# A nanobody against a barstar family protein

How does a nanobody hold on to a surface where helices, strands and a loop meet, and where nonpolar side chains lie among charges and backbone groups that water already satisfies? That was the problem posed by this site on a barstar family protein from an unclassified Crossiella.

The target sequence was: MTAVEHVVDGSELRTKRAVLQAFARALSFPDYFGANLDALYDCLTDLSWLPDGAHRLHWTHAEVLRRSDPAAFAGISEVLADAVAANPRLTVQVSA

The starting nanobody was: EVQLVESGGGLVQAGGSLRLSCVASGIEVDLSQFAWYRQPPGNERDWVATITVDGTNYADSVKGRFTVSRDNAKNTLYLQMNSLEPEDTATYYCWDAFQQIWGQGTLVTVSS

Predicted complex (target, then binder):
Amino acid sequence: MTAVEHVVDGSELRTKRAVLQAFARALSFPDYFGANLDALYDCLTDLSWLPDGAHRLHWTHAEVLRRSDPAAFAGISEVLADAVAANPRLTVQVSA
Amino acid sequence: EVQLVESGGGLVQAGGSLRLSCVASGIEVDLSQFAWYRQPPGNERDWVATITVDGTNYADSVKGRFTVSRDNAKNTLYLQMNSLEPEDTATYYCWDAFQQIWGQGTLVTVSS
């Protein structure tokens, strides 16, 4: 129940790359992160560099990306769901 | 915090119809991925349908009879169930894929 929360403010994030880079900063992804969906999945299913225990990614104002790049929003959303299913340490909250 | 509350269950005769609702709070229904599951008495929870930002998928056993939808203004998910059969008797749950949160469930009983 003691999940560490990592917040990404999506209010200025209008592209796939911008959101992926914000996720990388919030979750301290390794320097080799290439800002693509495969790399996102790999990092989200790993998280070994973060403190032991559960982690929650909270992406606020996510409708900004959905409006500006709906295909990117759908792709990221699919990876998020897949990663949560594969990694019991990870949960996600997406909000407006 | 995120909450999911199902309603609309009840007793219905075979061949009848029923619409279930899942009211979400703390999350926007158009920004997440949801599923309906059902648990027949004495059995495991079975997947029924999924609704994502891009579309819907259905279990073979309910295709053509059940339809999922959402009303963004009411922040509510629906499961329209038609041509109900006694085998559809179950407690129905909605589920949020991102936080893996279940609602409390609503009982549907289909009599022959």

All structures and binding changes here were computed, and none was observed in an experiment. Residues are numbered sequentially along each chain, not by an antibody scheme. Every swap was made in the binder, and each variant was compared with the parent sequence, meaning the best design up to that point.

1. When the binder took on lysine in place of Gln100, predicted binding improved. The starting nanobody had no reliable placement on the target, but now this CDR3 lysine lay against target Val84 and Thr91 and hydrogen-bonded to the backbone of Val84, Asn87 and Leu90. Its ammonium group probably suited the carbonyl oxygens where a helix gave way to a loop. The swap was kept.

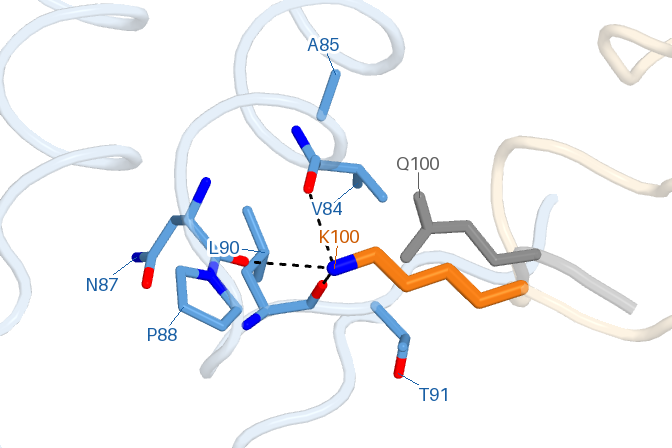
Lysine (orange) in place of Gln100 (gray), with target residues in blue, including Val84, Asn87 and Leu90. Here and below, any dashes link polar atoms that lie close in one sampled model; the text follows the consensus of the predictions, so the two can differ.

2. The variant with tyrosine in place of Leu31 showed greatly reduced binding in the prediction. The CDR1 leucine had rested on target Arg66, Phe73, Ser95 and Ala96, whereas the variant could not be placed with confidence. Perhaps that niche could not accommodate a hydroxyl group. Leucine stayed.

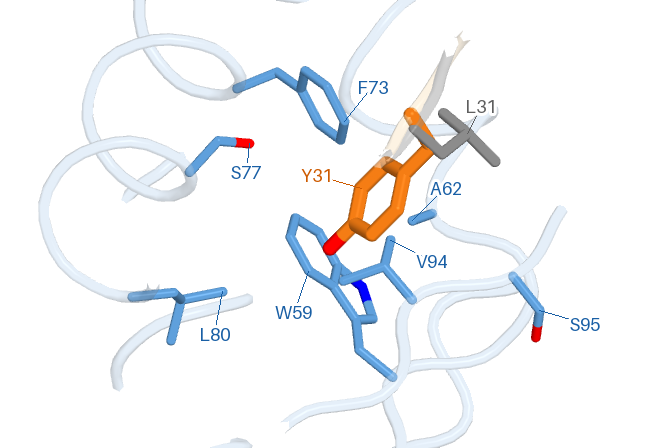
Tyrosine in place of Leu31, overlaid on the parent's pose near target Ala62, Phe73 and Val94.

3. As for glutamate in place of Asp30, tryptophan in place of Phe98 and arginine in place of Lys100, predicted binding went down sharply. Binder Asp30 had formed a salt bridge with target Arg66, and binder Phe98 had nestled between helix and strand. With all three side chains enlarged, no dependable pose emerged, and no single swap could be blamed. None was kept.

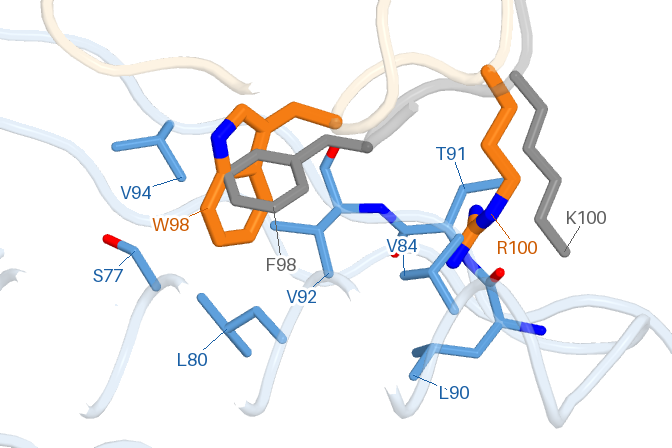
Arginine in place of Lys100 and tryptophan in place of Phe98, overlaid on the parent's pose near target Leu80, Val84 and Val92.

4. With phenylalanine in place of Leu31, the result was an improvement in modelled binding. The ring kept leucine's contacts with target Arg66, Phe73 and Ala96, gave up Ser95, and reached Ala62, Glu63 and Val94. It seemed to fit the niche better, and the contrast with tyrosine pointed again to the hydroxyl. This became the parent sequence.

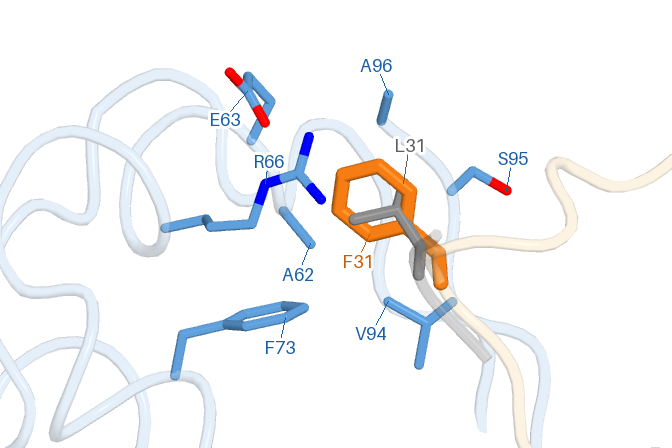
Phenylalanine in place of Leu31, with target Ala62, Arg66, Phe73 and Val94.

5. The variant with tyrosine in place of Asp30, proline in place of Phe31 and proline in place of Lys100 showed far weaker predicted binding. It had no trustworthy pose. The charge facing target Arg66, the ring on target Phe73 and the lysine's hydrogen-bonding tip all went at once, and the prolines may also have bent the loops. The parent sequence stood.

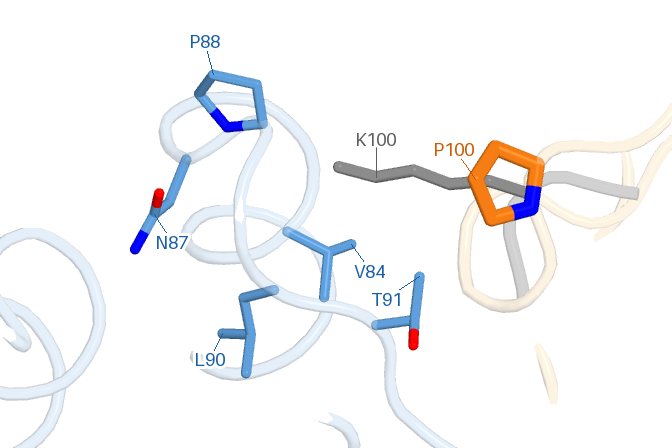
Proline in place of Lys100, overlaid on the parent's pose near target Val84, Asn87 and Leu90.

6. For valine in place of Ala97, computed binding went up. The CDR3 alanine had only grazed target Val84, while valine settled against target Ala81, a contact that binder Gln33 gave up. Alanine leaves room on a helix surface, which a branched nonpolar partner could plausibly fill. Valine was carried forward.

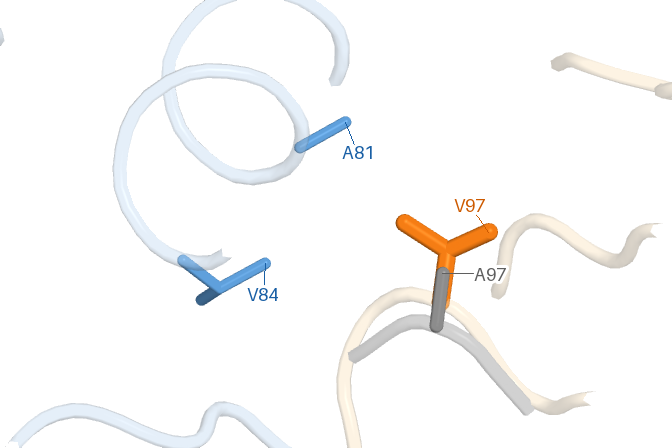
Valine in place of Ala97, with target Ala81 and Val84.

7. When the binder took on serine in place of Ile27, methionine in place of Phe31 and leucine in place of Lys100, the prediction was a large loss of binding. Ile27 had merely brushed target Gln93 and Val94, but the other swaps removed a well-seated ring and the lysine's hydrogen-bond donor. No convincing pose remained, the effects could not be separated, and all three were dropped.

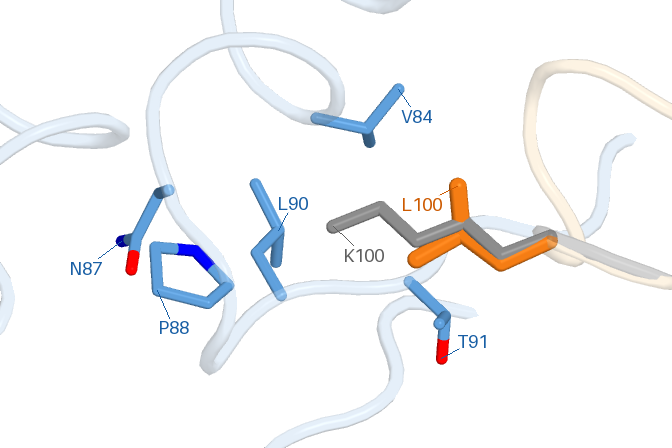
Leucine in place of Lys100, overlaid on the parent's pose near target Val84, Leu90 and Thr91.

8. The variant with valine in place of Gln33, lysine in place of Gly55 and lysine in place of Asn57 showed improved predicted binding. Position 33 traded a hydrogen bond to the backbone of target Ser77 for nonpolar contact with Ala81. Neither CDR2 position had steadily touched the target before, but now Lys55 formed a salt bridge with target Glu78, which Lys57 just reached. Credit belonged to the set, and all three entered the parent sequence.

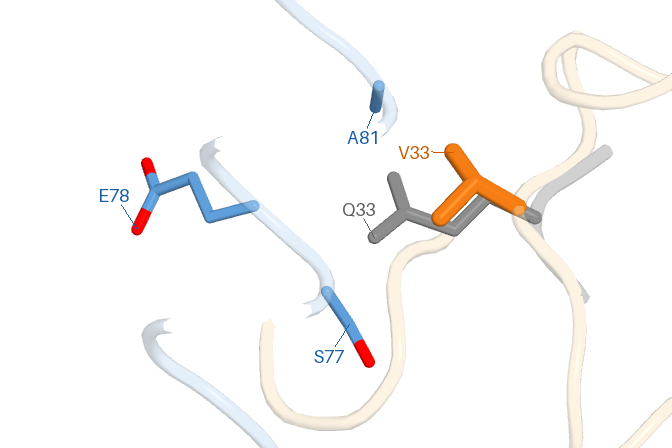
Valine in place of Gln33, with target Ser77, Glu78 and Ala81.

9. As for leucine in place of Lys100 alone, modelled binding went down steeply. Leucine still lay against target Val84 and Thr91, but could not hydrogen-bond to the backbone of Val84, Asn87 and Leu90. This suggested that lysine's value lay chiefly in its charged tip, and lysine was retained.

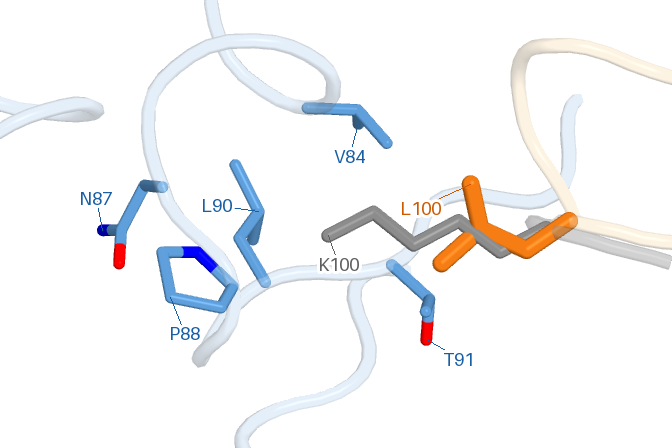
Leucine in place of Lys100, with target Val84, Asn87, Leu90 and Thr91.

10. With threonine in place of Asp30, the result was essentially no change in predicted binding. The salt bridge to target Arg66 dwindled to a faint touch, and binder Glu28 lost its hydrogen bond to the backbone of target Ala96. A new salt bridge from binder Lys57 to target Glu78 may have compensated. Aspartate stayed.

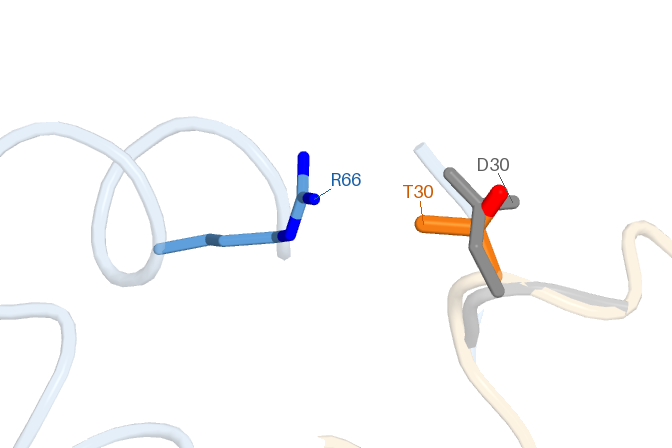
Threonine in place of Asp30, with target Arg66.

11. The variant with glycine in place of Ile27, proline in place of Asp54 and asparagine in place of Phe98 showed much reduced computed binding. Position 27 still made no lasting contact, and position 54 still met target Ala74. Asparagine kept the backbone hydrogen bond and packing with target Val92 but lost Ser77, Leu80, Ala81 and Val94. That loss was the visible change, yet glycine and proline can alter loop shape, so the cause remained open. The variant was set aside.

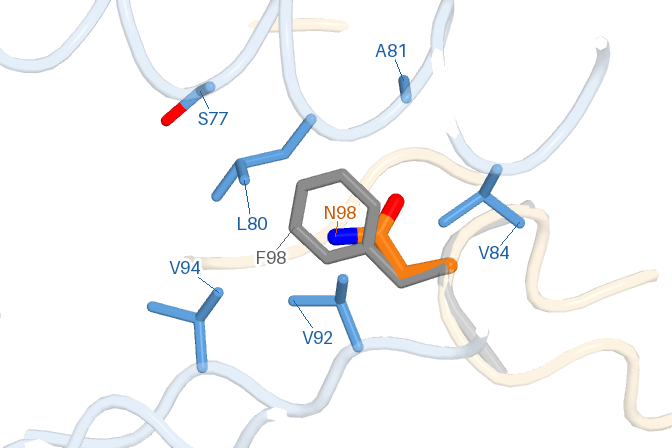
Asparagine in place of Phe98, with target Leu80, Ala81, Val92 and Val94.

12. For tyrosine in place of Val33, predicted binding stayed about level. Tyrosine kept contact with target Ala81, added Ser77 and Glu78, and hydrogen-bonded to that glutamate's side chain and backbone. Binder Val53 also reached Ser77, and the salt bridge to Glu78 passed from binder Lys55 to Lys57. The extra contacts brought no evident gain, and valine remained.

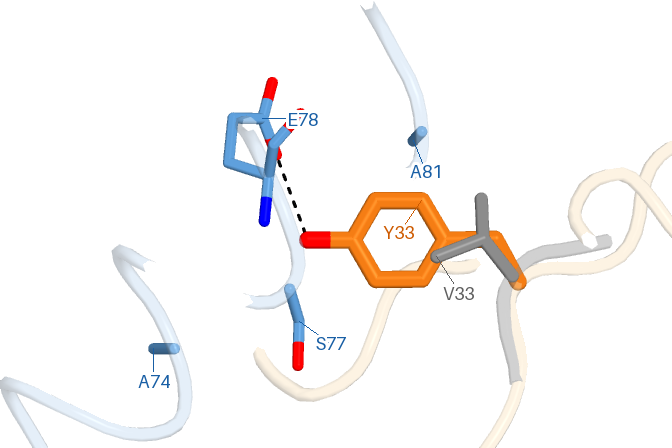
Tyrosine in place of Val33, with target Ser77, Glu78 and Ala81.

13. When the binder took on alanine in place of Val97, the result was a loss of predicted binding. Packing against target Ala81 gave way to a glancing touch on Val84, although binder Val53 gained contact with target Ser77. This reversal supported the idea that valine filled useful space, and valine was kept.

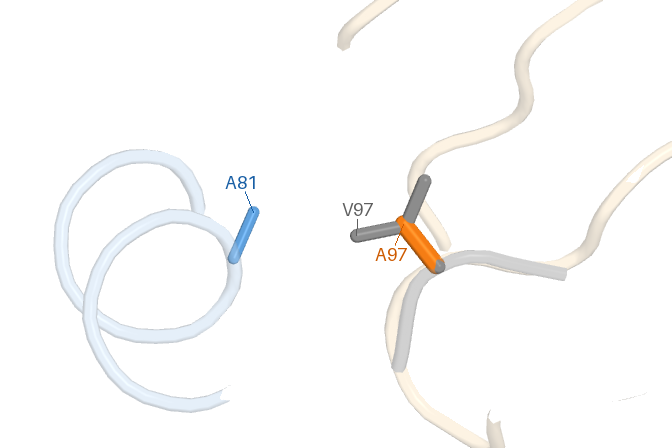
Alanine in place of Val97, with target Ala81.

14. The variant with aspartate in place of Phe98 showed roughly unchanged modelled binding. Like asparagine, aspartate held only the backbone hydrogen bond and packing with target Val92. Binder Val53 gained target Ser77, while binder Glu28 lost its bond to target Ala96. The contacts did not explain why losing the ring cost so little, but the result cautioned against blaming asparagine alone for variant 11. Phenylalanine stayed.

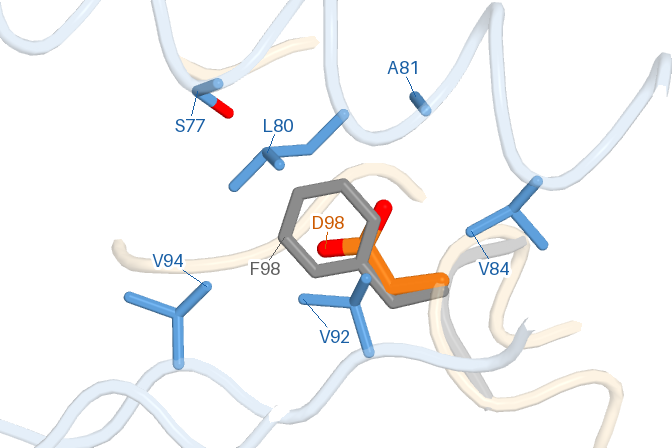
Aspartate in place of Phe98, with target Leu80, Ala81, Val92 and Val94.

15. As for leucine in place of Ile27, predicted binding more or less stayed put. Neither side chain touched the target consistently, so exchanging these similar CDR1 residues presumably left the interface undisturbed. The parent sequence was unchanged.

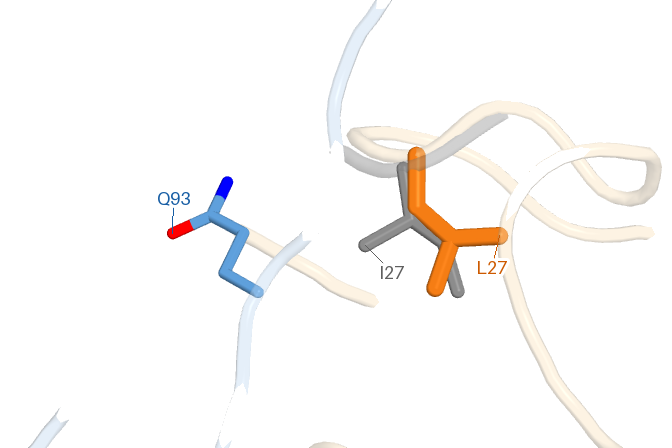
Leucine in place of Ile27, with target Gln93.

16. With isoleucine in place of Phe31, the result was no real change in computed binding. Isoleucine kept target Ala62, Phe73, Val94 and Ala96 but let go of Glu63 and Arg66. Binder Asp30 and Gln99 gained backbone hydrogen bonds with target Arg66 and Val92 respectively, binder Val53 reached target Ser77, and binder Glu28 lost its bond to target Ala96. An aromatic ring thus seemed dispensable, though the swap was not adopted.

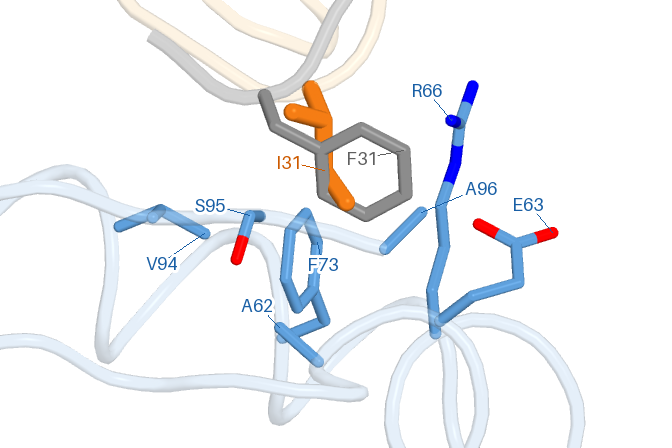
Isoleucine in place of Phe31, with target Ala62, Phe73, Val94 and Ala96.

The best design overall was variant 8, which carried Phe31, Val33, Lys55, Lys57, Val97 and Lys100. Its interface was modelled with confidence, and its predicted binding was far better than that of the starting nanobody.

Its sequence was: EVQLVESGGGLVQAGGSLRLSCVASGIEVDFSVFAWYRQPPGNERDWVATITVDKTKYADSVKGRFTVSRDNAKNTLYLQMNSLEPEDTATYYCWDVFQKIWGQGTLVTVSS

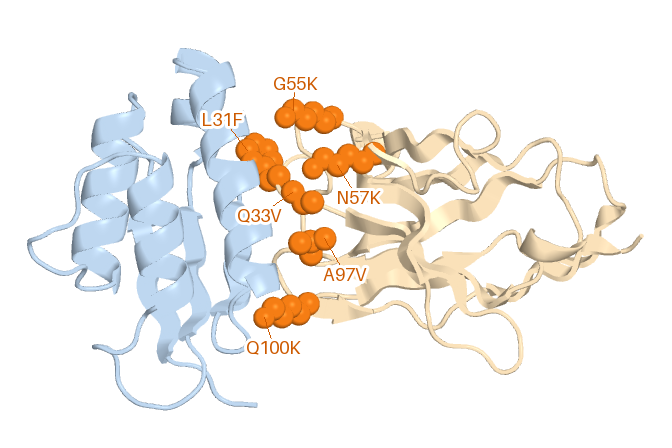
The whole final complex, with the target pale blue, the binder pale orange and the side chains that differ from the start as orange spheres.

What did this target want from a binder? The predictions most clearly favored lysine at binder position 100, donating hydrogen bonds to the backbone of target Val84, Asn87 and Leu90. At position 31 they favored phenylalanine or isoleucine, nonpolar side chains that sat on target Phe73 and, unlike leucine, reached Ala62 and Val94. At position 97 they preferred valine, against target Ala81, to alanine. Valine at 33 and lysines at 55 and 57, the latter facing target Glu78, were favored as a group, and tyrosine served about equally at 33.

The predictions tolerated threonine at binder position 30 and even aspartate at 98, where backbone pairing with target Val92 persisted. They argued against leucine at 100, tyrosine at 31 and alanine at 97, and against the combined swaps that replaced Lys100 or put proline into the binding loops.